# Reading an antibody interface on Bartonella inositol monophosphatase

The surface covered by this antibody Fv spanned a helix, a strand and neighbouring loops of inositol monophosphatase from Bartonella. It mixed aromatic and aliphatic side chains with positive charges. All structures and binding effects described here were computed, and only experiments could confirm them.

Target sequence: MTETNEKKQYLHLVFGGELKNLKSNQFKNPDDLDVVGIFSSYQSAKEAWQAKAQSSVDNALQRYYIVDLHQFLDTETGDAE

Starting design: VH: QVQLQESGPGLVKPSETLSLTCTVSGFSISTGYWHWVRQAPGKGLEWLGVIYGSGDTDYNTPFTSRLTISVDTSKNQFSLKLSSVTAADTAVYYCARSLEDALEHWGQGTLVTVSS VL: EIVLTQSPDFQSVTPKEKVTITCRASQSVSPFLHWYQQKPDQSPKLLIKFADELESGIPSRFSGSGSGTDFTLTINSLEAEDAATYYCQQSLNRPDTFGQGTKLEIK

Computed backbone of the complex, before any changes:
């Protein structure tokens, strides 16, 4: 998390699940995803992502992602309407 | 230690099929994901495709009609066939292995020239 | 497909300087961004995986950083052997794509 601007809030979602295949990032069961958490720093999100990636190395279809949520919260580009 | 070695003809005539084999040692080919990447002279790297342990493949879009990647588990090899080649297919061809997403192991590469 | 744009295309550098190479993705690829080194007439070699994880056997003067669309490879105290072309690669979506490369020359 950067300390250079008090108005910005950096949030990172980590989640994953089993893919149908590796071609399209489509989940086999999208209603049964593993939501790991929302983290206030990229470093903590990456650590959580890495732990999940390591624990799923034996299942090539089990894939985890980090998604930046802070664009929702950016007053310049966020949803005004 | 995993070692990958490309082999095949270095000269192919236009309109014919380019055929290469990658021989894998140090690991069973059933573990990991097996990629082909090429590099035209003086140019950057271009990902061609991957074959998974299941035998499923995924090809880069411009190559879907011309490219076949296959595996021979009894020989611990995987191969590339690229049909209807032109001079634009002249490149160094690399085989590579990933366990996850990154390409951790690469062959030494083999130059294939498409020329009359 | 995801386009990766590297900067600069070419840089002439003096040994012991700090070198920074950037890779910008056309959409967020975190953490699926990897860096490779390719010396003349050699195969590419993996340096950094997943944006910031140093591959085993790679000198600690190499580091990676960045997230979202903006990523950086840093070489702290460049050595003569680091003269090479560097590529970023994304693996979030098939087809995998590479940046166009950044060539470093010594002096």

HC and LC mark the antibody's heavy and light chains, and residues without a chain label belong to the target. Numbering is sequential along each chain and follows no antibody scheme.

At the start, the LC lay across Y42, K46 and W49 on the helix and R63 and Y65 on the strand. The HC met the loop residues L22, K23, V57 and A60. Each trial made replacements in the working design, meaning the best so far, and was compared with it.

## Trial 1: LC P31I/L92M

The bottom line on LC P31I/L92M was poorer predicted binding. LC P31, in CDR-L1, had rested against K46, W49 and I66. LC L92, in CDR-L3, had touched Y65 and made backbone hydrogen bonds to N25 and R63. The variant could not be placed reliably, so its contacts were unknown and neither replacement could be singled out. Both were dropped.

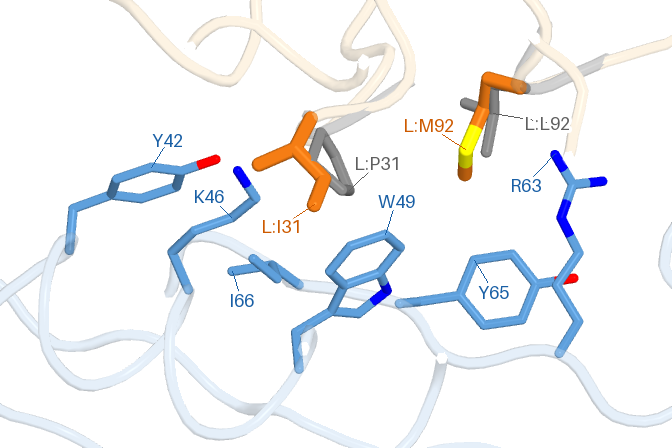
LC P31I/L92M is laid onto the earlier pose, with old side chains gray, new ones orange, and target Y42, K46, W49, R63, Y65 and I66 blue. Dashes in these pictures mark polar contacts in a single prediction; some don't hold up in repeat predictions, and the text doesn't count them.

## Trial 2: HC T57D

Against the working design, HC T57D was predicted to bind far better. In CDR-H2, threonine had only grazed K23, whereas aspartate formed a salt bridge and a backbone hydrogen bond with it. Nearby, HC D56 gained contacts with N21 and the L22 backbone, and HC Y52 reached A60, although LC L92 and LC N93 lost their bonds to N25. Pairing with the lysine's charge probably settled CDR-H2 against the target loop. The replacement was kept.

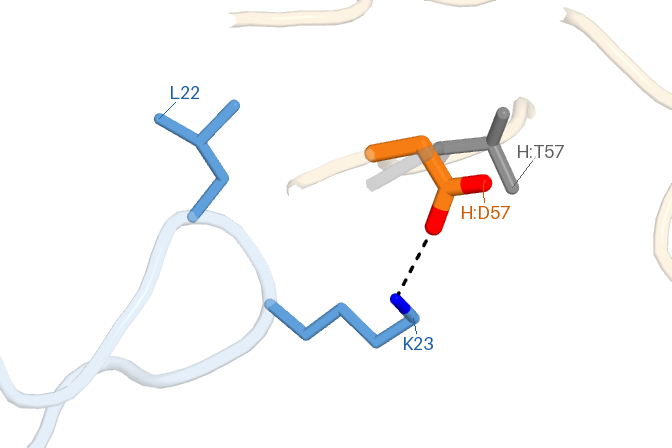
HC T57D is shown with target L22 and K23.

## Trial 3: LC D52Q

Predicted binding by the LC D52Q variant trailed far behind that of the working design. The CDR-L2 aspartate had formed a salt bridge with K46, and the variant yielded no trustworthy pose. Glutamine can hydrogen bond but carries no charge, so loss of the ion pair was a plausible cause. LC D52 stayed.

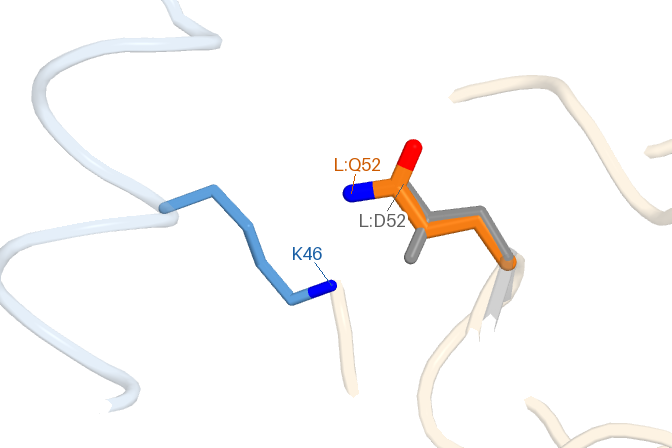
LC D52Q is laid onto the earlier pose beside target K46.

## Trial 4: LC F50Y

LC F50Y was flagged as possibly neutral for predicted affinity. At this CDR-L2 position, both rings lay against W49, and the backbone hydrogen bond to K46 persisted. The added hydroxyl found no new partner, while HC D56 lost contact with N21. The replacement was not adopted.

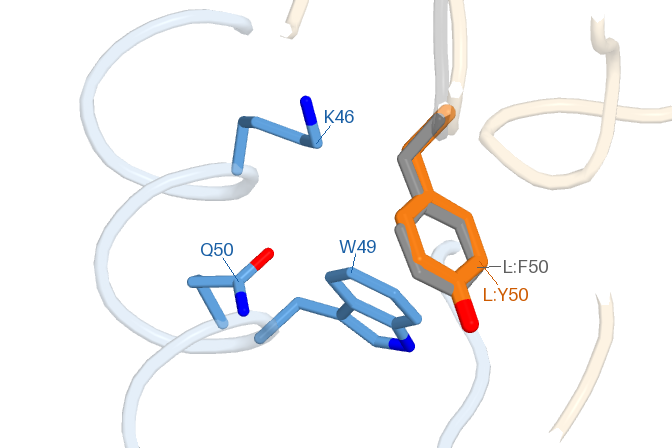
LC F50Y is shown with target K46, W49 and Q50.

## Trial 5: HC Y52V/E100K

When HC Y52V/E100K was introduced, modelled binding improved. In CDR-H3, HC E100 had simply leaned on V57. Lysine kept that contact and added hydrogen bonds to the S56 side chain and the backbones of S56, N59 and Q62. Its amino group can donate to carbonyl oxygens, which a charged glutamate cannot do.

The smaller HC V52 kept L22 but gave up A60, and HC Y33 lost touch with L22. The contacts pointed toward the lysine, but its effect was not isolated. Both replacements were carried forward.

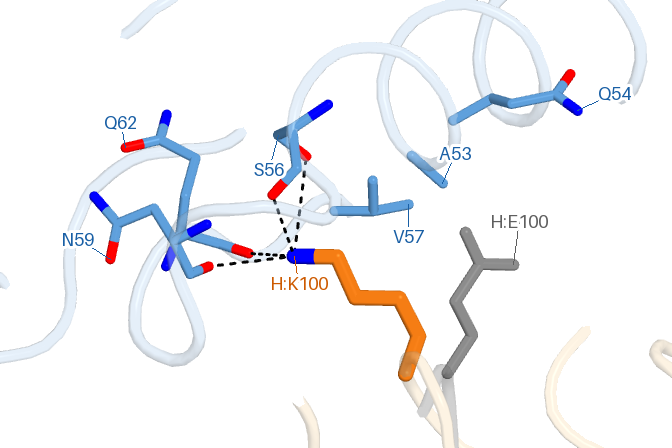
HC E100K is shown with target A53, Q54, S56, V57, N59 and Q62.

## Trial 6: HC V52L/LC F50H

The verdict on HC V52L/LC F50H was improved predicted binding. Where valine had reached only L22, the longer leucine also met A60 and L61, and HC Y33 regained L22. LC H50 preserved the phenylalanine's contacts with W49 and K46. Fuller coverage of the hydrophobic loop patch was a reasonable explanation, though the histidine may also have contributed. Both entered the working design.

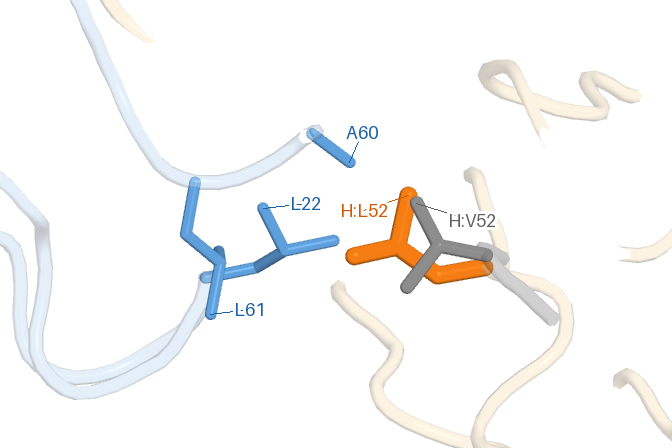
HC V52L is shown with target L22, A60 and L61.

## Trial 7: HC L52F

Compared with the working design, HC L52F came out far worse in predicted binding. Phenylalanine retained L22 and A60 but missed L61. HC D57 also lost its backbone hydrogen bond to K23, and HC D58 no longer touched L22. The rigid ring probably fitted this patch poorly and disturbed the rest of CDR-H2, despite being hydrophobic like leucine. HC L52 stayed.

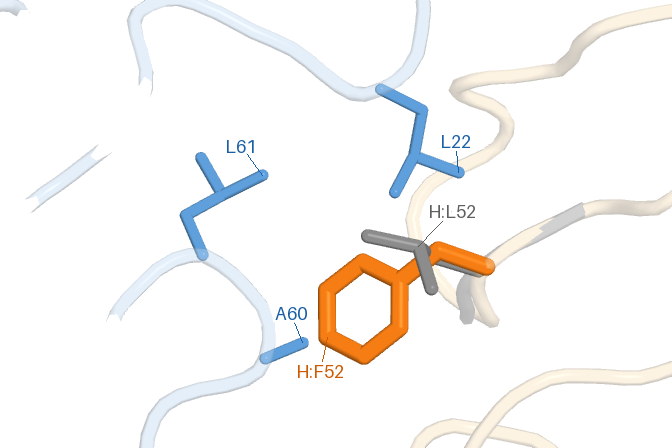
HC L52F is shown with target L22, A60 and L61.

## Trial 8: HC D57E/LC L92R

Computed binding by the HC D57E/LC L92R variant resembled that of the working design. Glutamate preserved the salt bridge and backbone hydrogen bond to K23, suggesting that charge mattered more than length there. LC R92, like leucine, lay against Y65 and made a backbone hydrogen bond to R63. Neither replacement was kept.

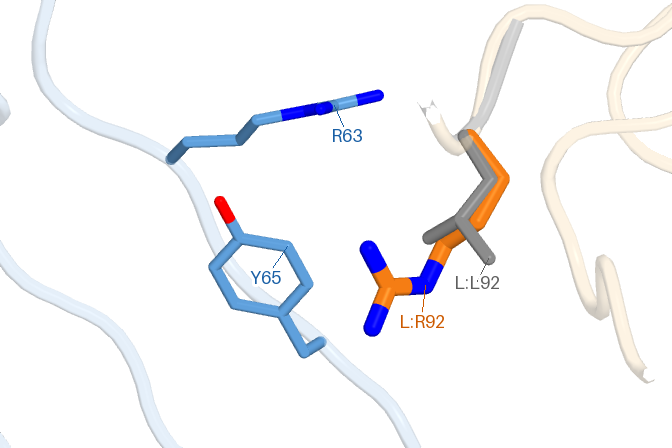
LC L92R is shown with target R63 and Y65.

## Trial 9: LC F32W/E53K

The prediction for LC F32W/E53K signalled a loss of affinity. In CDR-L1, LC F32 had contacted W49, R63 and Y65, but the bulkier tryptophan lost Y65. In CDR-L2, LC E53 had formed a salt bridge with K46 and a hydrogen bond with Q50, whereas lysine merely brushed Q50. Either the altered ring fit or the charge reversal near K46 could have been responsible. Both were discarded.

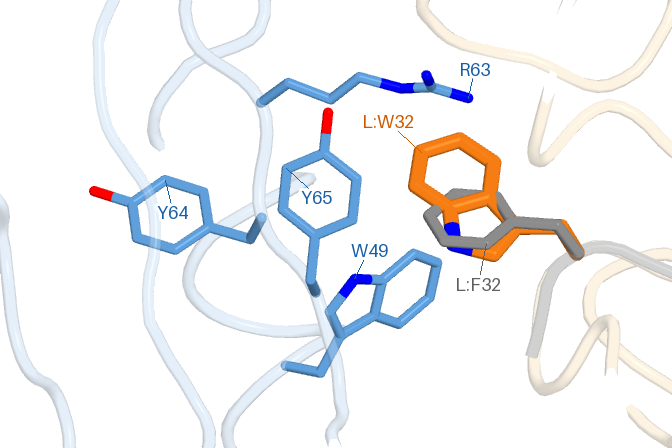
LC F32W is shown with target W49, R63, Y64 and Y65.

## Trial 10: LC S30F/E53T

With LC S30F/E53T in place, predicted binding held steady. LC S30, in CDR-L1, had touched only Y42, and phenylalanine extended to K46 and I66 as well. LC T53 offered a hydrogen bond to K46 in place of glutamate's salt bridge and Q50 bond. Added packing may have offset weaker polar contacts, or both changes may have mattered little. The working design was unchanged.

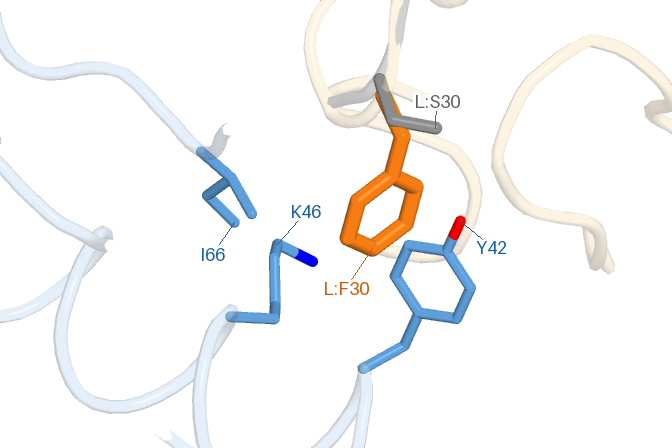
LC S30F is shown with target Y42, K46 and I66.

## Trial 11: HC V50R/D56Y

The upshot of HC V50R/D56Y was much poorer predicted binding. In CDR-H2, HC R50 only skimmed L22, as valine had. HC Y56 still lay against N21 and L22 but lacked aspartate's hydrogen bond to the L22 backbone. LC R94 also lost its L22 contacts and its proximity to R63, meeting K23 instead. The missing bonds, or the strain of accommodating a large charged arginine, might explain the decline. Neither replacement was retained.

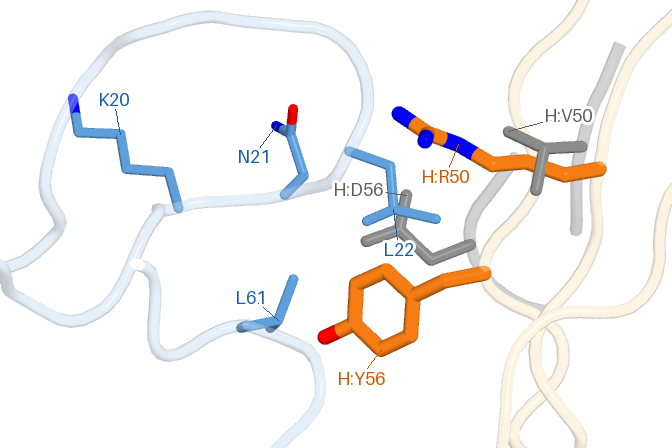
HC V50R/D56Y is shown with target K20, N21, L22 and L61.

## Trial 12: HC D58K

Set beside the working design, HC D58K was about equivalent in computed binding. The CDR-H2 aspartate had touched L22 and K23, while lysine kept only L22, and LC R94 lost its hold on that residue. HC D58 had formed no salt bridge with K23, which may be why reversing its charge was tolerated. The aspartate stayed.

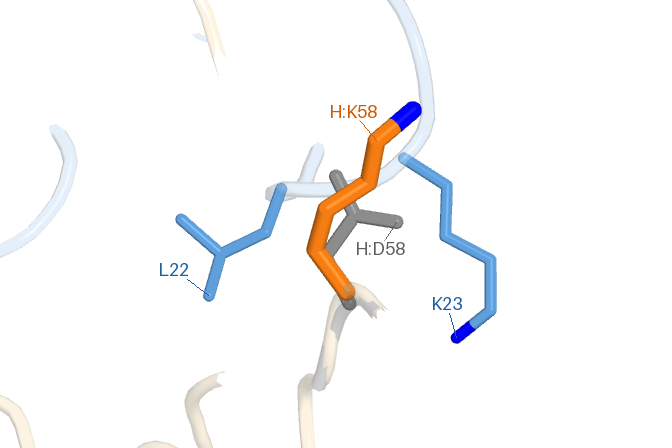
HC D58K is shown with target L22 and K23.

## Trial 13: HC L52I/D58R

Modelled binding by the HC L52I/D58R variant fell short of the working design's. Isoleucine met L22, A60 and L61, just as leucine had. Arginine kept the contacts with L22 and K23 and added hydrogen bonds to their backbones, while HC D56 gained a salt bridge with K23. These apparently favorable contacts did not explain the result. The pair was dropped.

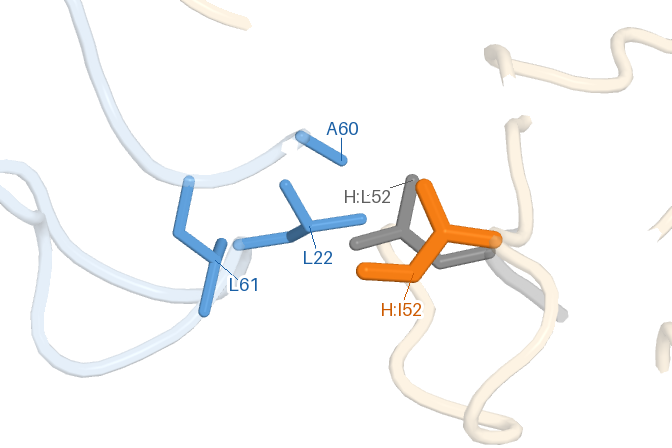
HC L52I is shown with target L22, A60 and L61.

## Trial 14: LC L92W

LC L92W was flagged for a predicted loss of affinity. Tryptophan preserved both leucine's contact with Y65 and its backbone hydrogen bond to R63. The large ring may have been awkward to accommodate, but the contacts revealed no cause. LC L92 stayed.

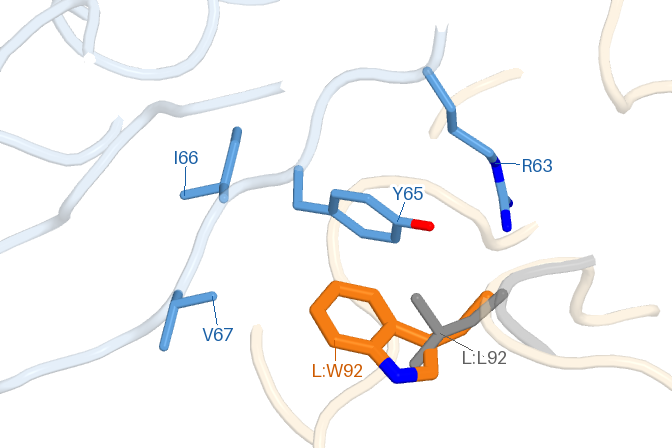
LC L92W is shown with target R63, Y65, I66 and V67.

## Trial 15: LC R94E

When LC R94E was introduced, expected binding stayed about level. The CDR-L3 arginine had rested on L22 and bonded to its backbone, but sat near the like charge of R63. Glutamate removed that pairing yet scarcely reached L22, and LC F32, LC S91 and LC L92 lost contacts with R63. Relief of repulsion may have balanced those losses. The replacement was not carried forward.

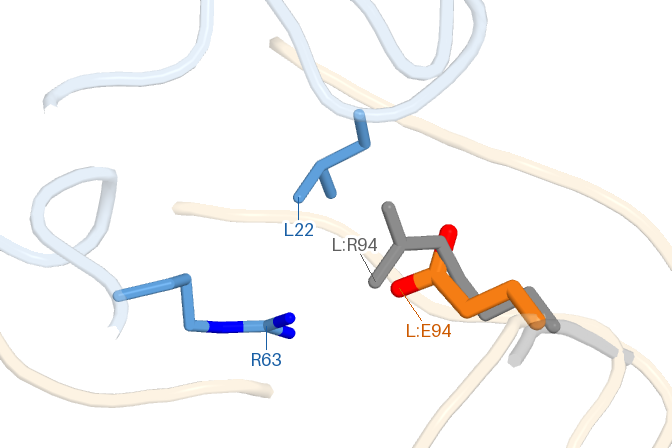
LC R94E is shown with target L22 and R63.

## Trial 16: LC D52E/S91D

On balance, LC D52E/S91D left predicted binding about the same. LC E52 maintained the salt bridge with K46, consistent with a need for negative charge that glutamine had not met. In CDR-L3, LC D91 kept serine's backbone hydrogen bond to R63 without adding a salt bridge. LC H50 gained packing against K46. Neither replacement was adopted.

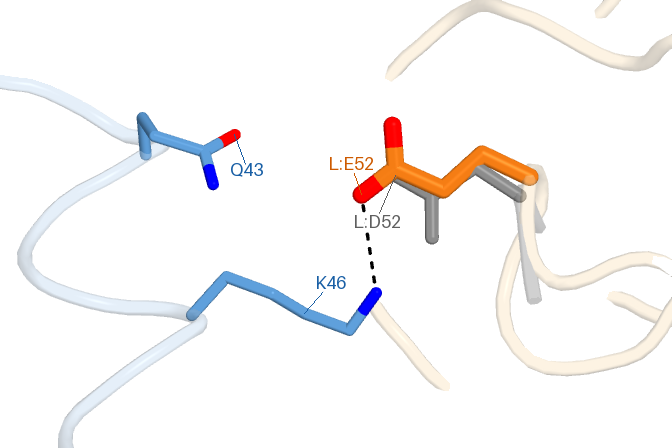
LC D52E is shown with target Q43 and K46.

## The final design and what the target favors

The best design overall came from trial 6 and differed from the start by HC Y52L/T57D/E100K and LC F50H. It was predicted to bind far better than the starting design, with a confidently modelled interface.

Final design: VH: QVQLQESGPGLVKPSETLSLTCTVSGFSISTGYWHWVRQAPGKGLEWLGVILGSGDDDYNTPFTSRLTISVDTSKNQFSLKLSSVTAADTAVYYCARSLKDALEHWGQGTLVTVSS VL: EIVLTQSPDFQSVTPKEKVTITCRASQSVSPFLHWYQQKPDQSPKLLIKHADELESGIPSRFSGSGSGTDFTLTINSLEAEDAATYYCQQSLNRPDTFGQGTKLEIK

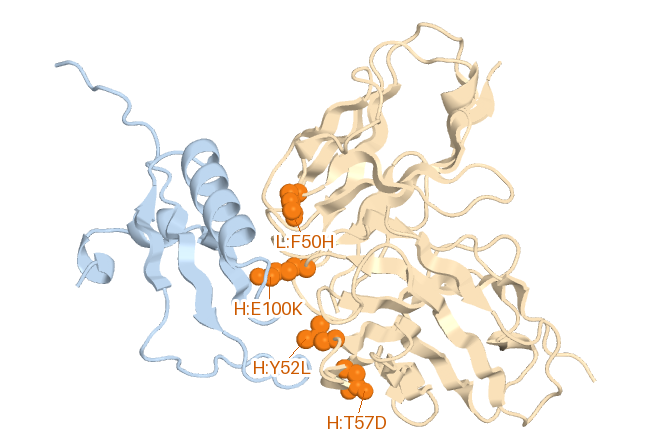
The whole final complex is shown with the target pale blue, the binder pale orange and side chains that differ from the start as orange spheres.

On the target's loops, the predictions favored an acidic residue at HC 57 to pair with K23, the clearest gain from a single replacement. They also favored leucine at HC 52 against L22, A60 and L61, and lysine at HC 100 to donate hydrogen bonds around S56, N59 and Q62, although each arrived with another replacement. HC D56 supported this side by bonding to the L22 backbone.

On the helix and strand, the predictions favored an acidic residue at LC 52 facing K46, with LC E53 as a further partner. LC P31, LC F32 and a ring at LC 50 covered W49, while LC 91 and LC 92 held R63 through backbone hydrogen bonds.

The clearest things to avoid were phenylalanine at HC 52, neutral glutamine at LC 52 and tryptophan at LC 92. The predictions also disfavored LC P31I/L92M, LC F32W/E53K, HC L52I/D58R and especially HC V50R/D56Y, but those warnings applied to the pairs as tested.